# Substitutions in a nanobody against an HPt domain-containing protein

The surface that this nanobody covered on its target, a bacterial HPt domain-containing protein, was almost entirely helical, with hydrophobic side chains lying among charged and polar ones. Every structure and outcome below reflects how a computer model saw that interface, and none was measured at the bench.

Target sequence: MSNLAACDYSEAMQRVGGDFALLSQVLVIFLDEMPKMKVAIRKNAEEGNSRLLWNESHKMKGAAGHFGGAELVHILEQIEACAKKDDFPAVIGLLTSLTQAVERFKACVSQWQNTPGNTVIV

Starting nanobody: QVQLQESGGGLVQAGESLRLSCAASGGTSSIFIMGWFRQAPGKEREFVASINRRGVPTYAMDFVKGRFTISRDNSKNTLYLQMNSLKPEDTAVYYCAATDHIPFRLREEDADYWGQGTQVTVSS

Co-folded model of the target and the binder:
Amino acid sequence: MSNLAACDYSEAMQRVGGDFALLSQVLVIFLDEMPKMKVAIRKNAEEGNSRLLWNESHKMKGAAGHFGGAELVHILEQIEACAKKDDFPAVIGLLTSLTQAVERFKACVSQWQNTPGNTVIV
Amino acid sequence: QVQLQESGGGLVQAGESLRLSCAASGGTSSIFIMGWFRQAPGKEREFVASINRRGVPTYAMDFVKGRFTISRDNSKNTLYLQMNSLKPEDTAVYYCAATDHIPFRLREEDADYWGQGTQVTVSS
């Protein structure tokens, strides 16, 4: 059972120097792109495109890190490692975990609109 | 590969205007932020302005924001910089830059793609 955070508001705000408007703009972009990134990860694993698989996983990992998404980061690190070994069946086996982590991330960041003085733009 | 090509530079007199363009081609669906940097002779390259995929701009300074306007035409994959009330201190090579990842801000080290630059020279 993982104790990794799905998101971390304090960490994210520290990274943007307290600029919630900037944080919110980038969050909306990431949320819009997550489905495309998931599709690309599956497709590249199915086609055996290890470089593209690693690149997509790496980009998604970097974005998740902005918001303190330690659980997403951990799963994407596993996918990156599998991509380096050309272990595409292992990547396919991780996609359920990735989907579940994405859903927990979305639920976590949706709570940021309840922080006094803030509005999360969707 | 994403390729960026600037145009619109030239020699102008102080107080005049120029509009720079940057055409993006090759895999542009992955571009998240586009922006402009400039480098005056003997100085480090500095951030001027950027615009994200949702059309929200960021400017380096208030006086640049008041004279410069960044915009983006997603249908043409083209970035623009409208520069009004030009001053001799605006003389520089202007570079188009873009990211294929999602950073908070466009810093020089975040840019994945660069254009070749276009010279802007403002005489007094």

Residues are numbered sequentially along each chain, not by an antibody scheme. Each mutant was built on the template, the best design up to that point, and compared with it. Substituted residues always belong to the nanobody, and the partners they touch belong to the target.

## F104I

Phe104, in CDR3, lay against the target's Val16, Leu23, Val26, His66 and Phe67. Replacing it with isoleucine increased predicted affinity, and this mutant became the template. Ile104 kept Val16 and His66 but traded the other partners for Arg15 and Leu22. The patch apparently accepted a smaller hydrophobic group, though the contacts do not explain the gain.

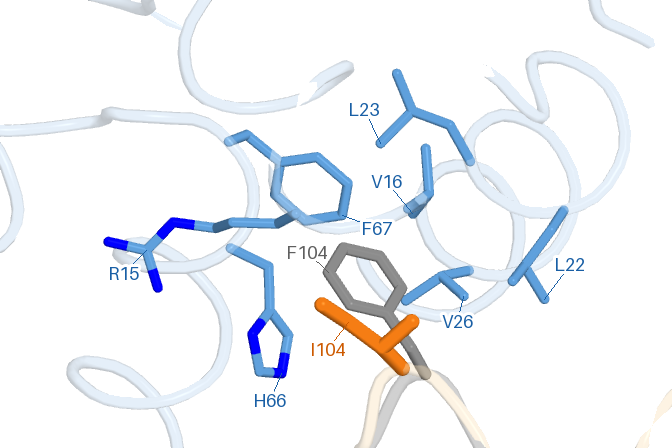
F104I beside Val16, Leu22, His66 and Phe67, with the old side chain gray, the new one orange and target residues blue. Throughout, dashed lines are the polar contacts of just the one model drawn; only those that persist from model to model count as bonds in the text.

## V56R/I104Y

Val56, in CDR2, rested on Gln25, while Ile104 met Arg15, Val16, Leu22 and His66. Arginine and tyrosine in their places were predicted to be very harmful. The model could not place the nanobody reliably, leaving no contacts to show which larger side chain was responsible.

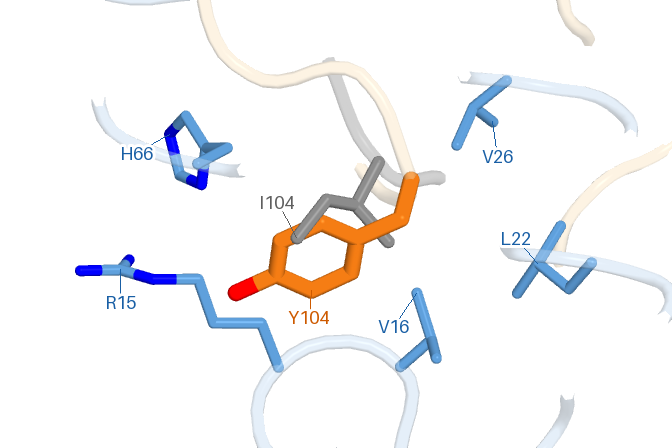
I104Y with the target's Arg15, Val16, Leu22, Val26 and His66.

## F32Y/P103N/I104L

Phe32, in CDR1, touched Glu33, Pro103 only grazed Val26 and His66, and Ile104 sat on the Val16 patch. Changing all three sharply decreased predicted affinity. Tyr32 hydrogen-bonded to Glu33 and Asn103 to His66, while Leu104 exchanged Leu22 for Val26. However, the nanobody's Arg54 lost its salt bridge to Asp32, and its Asp100 lost a backbone hydrogen bond to Lys59. Those losses may have outweighed the new bonds.

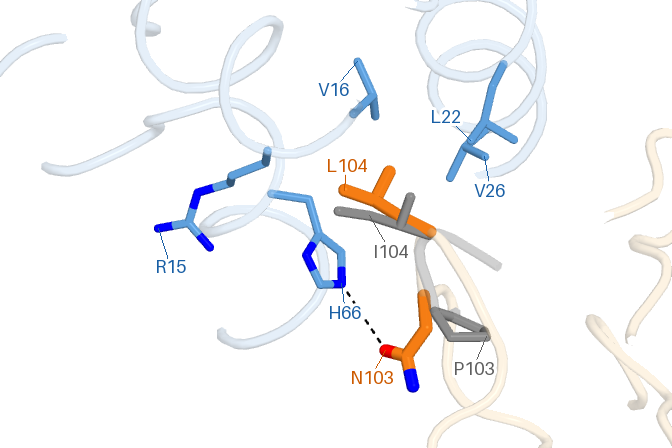
I104L and P103N near the target's Val16, Val26 and His66.

## P103N

Here Pro103, with its faint hold on Val26 and His66, was the only residue replaced. The substitution was predicted to be harmful. Asn103 hydrogen-bonded to His66, but the same links to Asp32 and Lys59 disappeared, and Ile104 left Arg15. Proline restricts the backbone, so removing it may have shifted the loop in a way this template tolerated poorly.

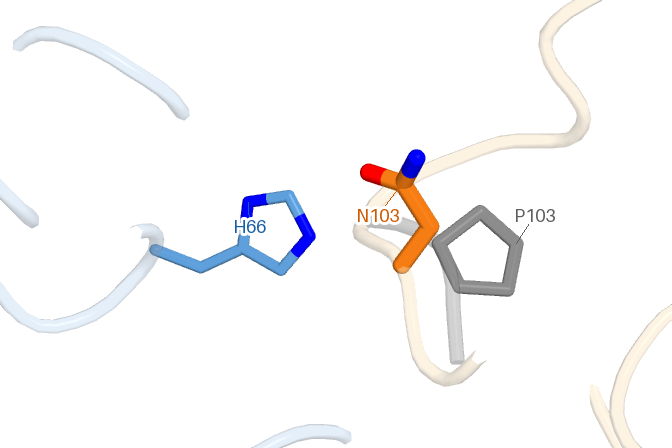
P103N beside the target's His66.

## R54H/I104S

Arg54, in CDR2, lay along Val28 and Ile29 and formed a salt bridge with Asp32, while Ile104 covered Val16 and Leu22. With histidine and serine there, predicted affinity decreased steeply. No dependable binding arrangement emerged. Histidine is shorter and usually neutral, and serine offers little hydrophobic surface, so either could have contributed.

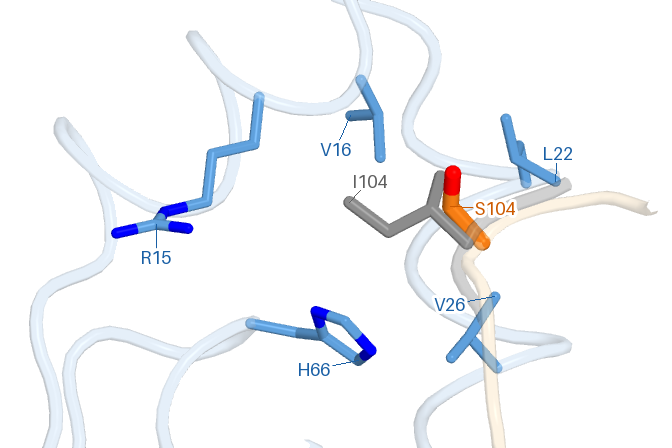
I104S overlaid on the template's pose, near the target's Val16, Leu22 and His66.

## R53L/I102L/I104E

Arg53 formed a salt bridge with Glu33, close to the similarly charged Lys36. Ile102 contacted Ile29, Phe30, Glu33 and Ala63, and its backbone hydrogen-bonded to His66. Changing both to leucine, with glutamate for Ile104 on the Val16 patch, was predicted to be severely harmful. The complex was too uncertain to interpret. Losing a charge pair and putting an acid on a largely nonpolar patch were both plausible costs.

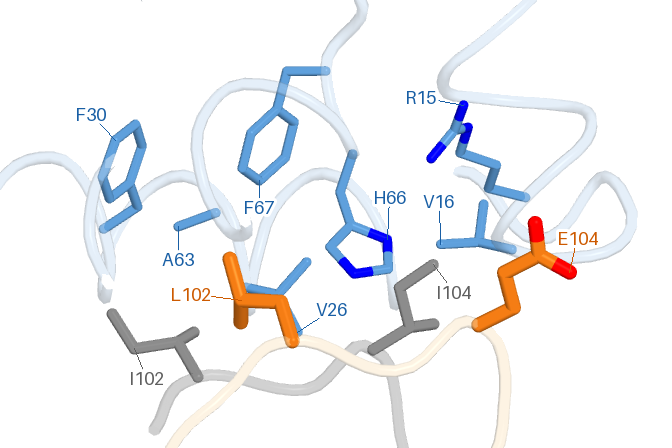
I102L and I104E among the target's Val16, Phe30, Ala63 and His66.

## F32Y/I102L/R105Y

Phe32 met Glu33, Ile102 nestled by Phe30 and Ala63, and Arg105 merely brushed Arg15, Val16 and Leu22. Their joint replacement brought a large decrease in predicted affinity. Again the model found no convincing placement. Leucine branches farther from the backbone than isoleucine and may have fitted badly, but its effect was not isolated.

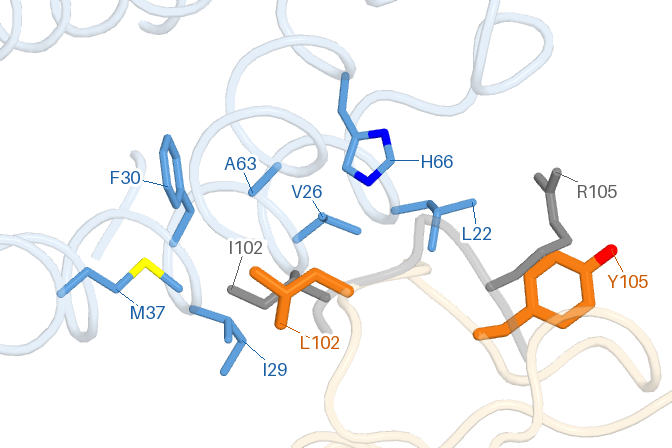
I102L and R105Y overlaid on the template's pose, with the target's Leu22, Phe30 and Ala63.

## P103A/I104V

This mutant trimmed both Pro103, at the edge of Val26 and His66, and Ile104, on Val16 and Leu22. The pair was predicted to be highly harmful. With the docking uncertain, one can only suspect that a looser loop and a shorter side chain covered the patch poorly.

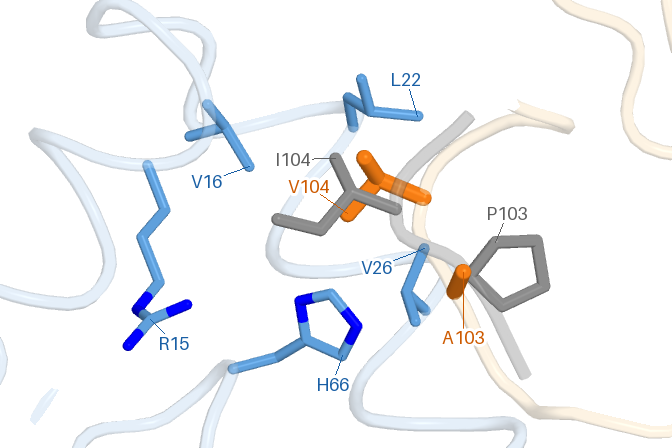
I104V and P103A near the target's Val16, Leu22, Val26 and His66.

## R53N/V56Q/P103T

Neutral polar residues replaced Arg53 opposite Glu33, Val56 on Gln25, and Pro103 near His66. Predicted affinity decreased. Gln56 stayed on Gln25 and Thr103 hydrogen-bonded to His66, but Asn53 found no lasting partner. The missing salt bridge was one likely cost, alongside Asp100's lost backbone bond to Lys59.

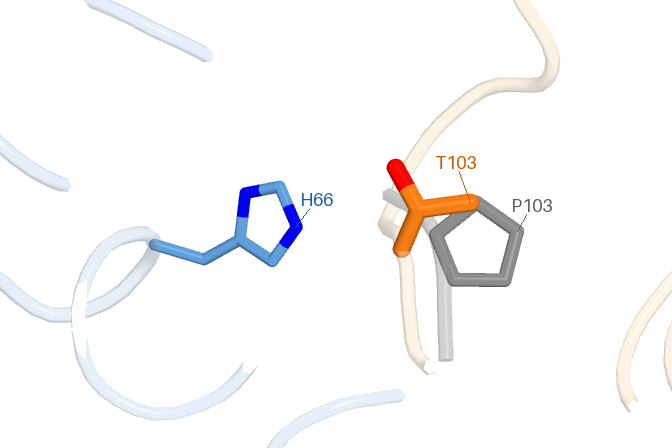
P103T beside the target's His66.

## P103L/I104F

Leucine replaced the lightly engaged Pro103, and phenylalanine returned in place of Ile104, which had touched Arg15, Val16, Leu22 and His66. The combination was predicted to be harmful. Phe104 recovered its original partners, while Leu103 hardly reached the target. The decrease was consistent with the earlier preference for isoleucine, although leucine may have added to it.

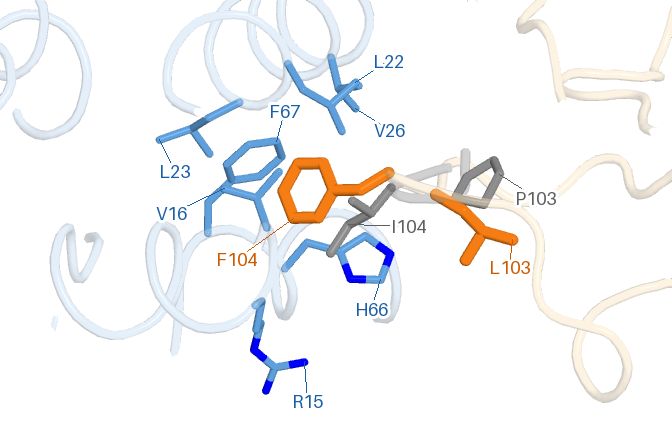
I104F and P103L with the target's Val16, Leu23, Val26, His66 and Phe67.

## F32Y/I102F

Phe32, on Glu33, gained a hydroxyl group, and Ile102, against Ile29, Phe30, Glu33 and Ala63, became aromatic. A large decrease in predicted affinity followed. Tyr32 moved to Ile29, and Phe102 kept the other partners at its site but lost Glu33. Extra bulk at either position may have disturbed the fit.

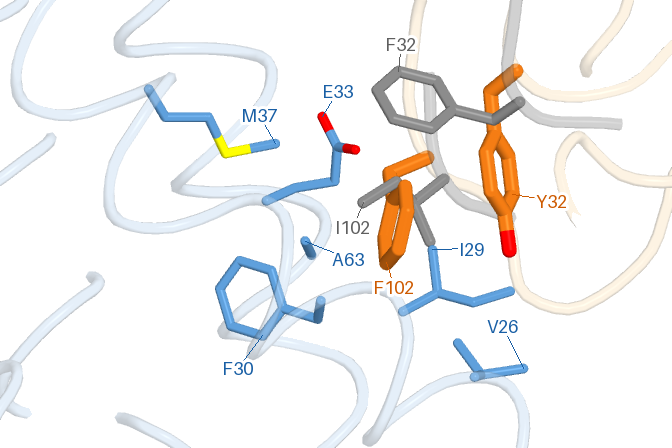
I102F and F32Y near the target's Ile29, Phe30, Glu33 and Ala63.

## F32T/P103N/I104Y

Threonine replaced Phe32 on Glu33, asparagine replaced Pro103 near His66, and tyrosine replaced Ile104 on the Val16 patch. Together they were predicted to be helpful, and all three passed into the new template.

Thr32 touched Ile29, and Asn103 hydrogen-bonded to His66. Tyr104 spread over Val16, Leu22, Leu23, Val26 and His66, also bonding to the His66 backbone. The nanobody's Arg54 traded its Asp32 salt bridge for a hydrogen bond to Gln25. Since P103N had been unfavorable alone, its effect seemed to depend on its companions. Perhaps the smaller residue 32 let the altered loop and its ring settle together.

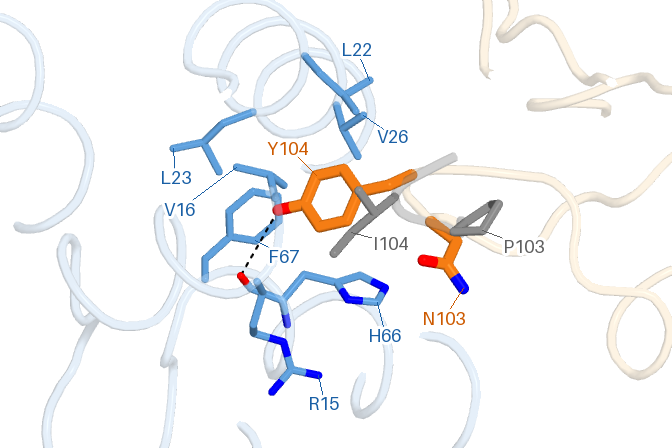
I104Y and P103N with the target's Val16, Leu22, Leu23, Val26 and His66.

## I102R

In this template, Ile102 touched Phe30, Glu33, Met37 and Ala63. Arginine alone at this position decreased predicted affinity drastically. No trustworthy complex was obtained. Despite the nearby Glu33, a long, charged side chain probably did not suit this mostly hydrophobic site.

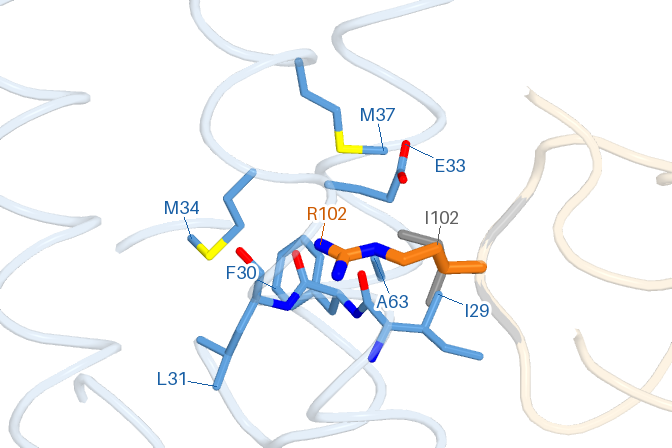
I102R overlaid on the template's pose, near the target's Phe30, Glu33, Met37 and Ala63.

## V56Y/Y104F

Val56 lay on Leu22 and Gln25, while Tyr104 covered the Val16 patch and bonded to the His66 backbone. With tyrosine at 56 and phenylalanine at 104, predicted affinity increased, and both were carried forward. Tyr56 kept valine's partners, added Ala21 and hydrogen-bonded to Asp19. Phe104 gave up the backbone bond but gained Phe67. Either the longer reach of Tyr56 or the new aromatic contact could have supplied the benefit.

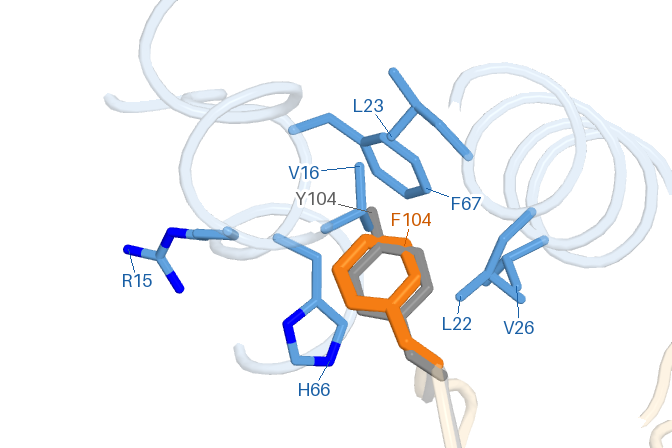
Y104F among the target's Val16, Leu22, Leu23, Val26, His66 and Phe67.

## R54Y

Arg54 now hydrogen-bonded to Gln25 and lay along Val28 and Ile29. Tyrosine there was predicted to be harmful. It touched the same residues but bonded to Asp32 instead of Gln25, and the neighboring Arg53 fitted less closely against Glu33. Arginine's flexibility and positive charge may have better suited this acidic edge.

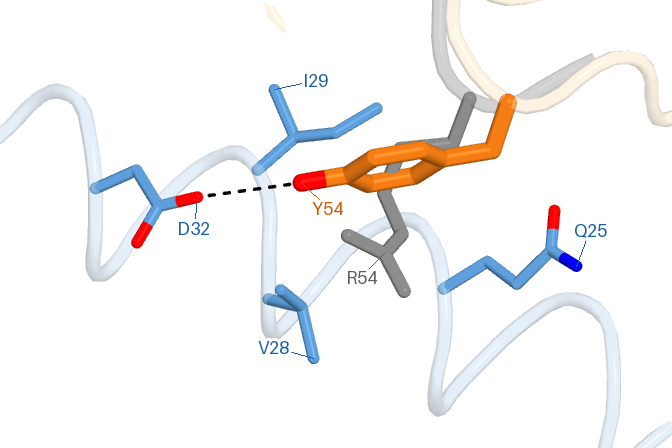
R54Y with the target's Gln25, Val28, Ile29 and Asp32.

## R53N/Y56G/N103R

This mutant replaced Arg53, paired with Glu33, along with Tyr56, bonded to Asp19, and Asn103, bonded to His66. Predicted affinity decreased greatly. Arg103 still bonded to His66, but Asn53 scarcely reached Ile29, and Gly56 made only a backbone hydrogen bond to Gln25. Arg54 regained its salt bridge to Asp32, which apparently could not offset what the rest of CDR2 had lost.

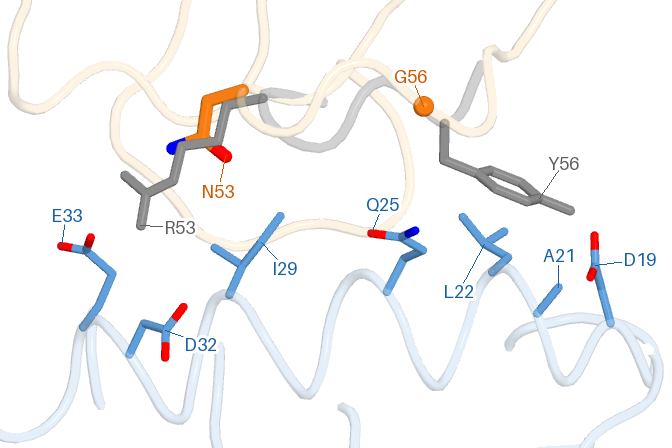
Y56G and R53N near the target's Asp19, Leu22, Gln25, Ile29 and Glu33.

## I102Y

Tyrosine was substituted for Ile102, which sat against Phe30, Glu33, Met37 and Ala63. This single change was predicted to be very harmful. Tyr102 retained the backbone bond to His66 but exchanged Phe30 for Ile29, while Thr32 lost its own contact with Ile29. The site seemed to favor isoleucine's compact shape, in keeping with every other replacement tried there.

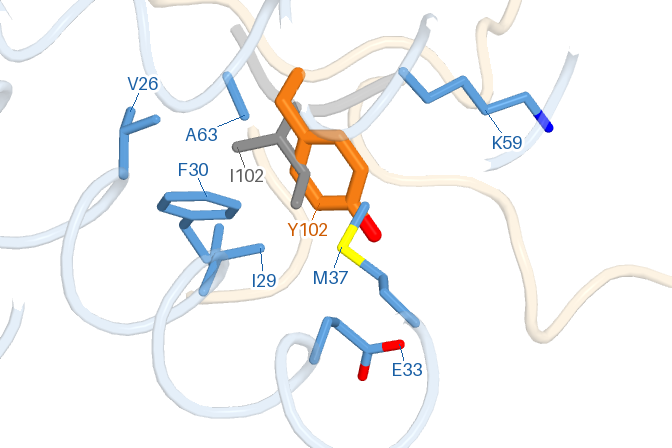
I102Y among the target's Ile29, Phe30, Glu33, Met37 and Ala63.

## The resulting design

The best design was the V56Y/Y104F mutant. It differed from the start by F32T/V56Y/P103N, since position 104 had returned to phenylalanine. Its predicted affinity was far higher than the starting nanobody's, and its interface was modelled with confidence.

Final nanobody: QVQLQESGGGLVQAGESLRLSCAASGGTSSITIMGWFRQAPGKEREFVASINRRGYPTYAMDFVKGRFTISRDNSKNTLYLQMNSLKPEDTAVYYCAATDHINFRLREEDADYWGQGTQVTVSS

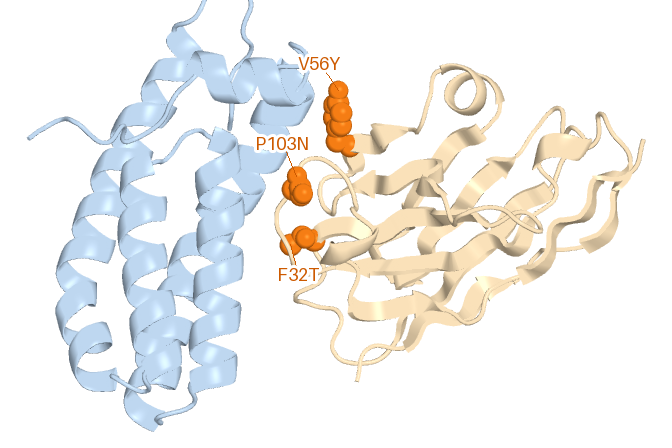
The whole final complex, with the target pale blue, the nanobody pale orange and side chains that differ from the start as orange spheres.

## What this target wants from a binder

The predictions favored two hydrophobic anchors in CDR3. One was isoleucine at 102, against the target's Phe30, Met37 and Ala63. The other was a sizeable hydrophobic residue at 104, on the patch around Val16 and Leu22. Isoleucine was preferred there in the starting context, while aromatic rings served well alongside Thr32 and Asn103. Asparagine at 103, bonded to His66, was favored only in combination.

Around these anchors, the best model used Arg53 to pair with the target's Glu33, Arg54 to lie along Gln25, Val28 and Ile29, Tyr56 to reach Asp19, and Asp100 to pair with Lys59.

The predictions argued against arginine or aromatic rings at 102 and against replacing either CDR2 arginine. Tyrosine at 32 and small or acidic residues at 104 were also disfavored, though they were tested only with other substitutions. A new hydrogen bond did not by itself signal higher predicted affinity, because contacts elsewhere often shifted with it.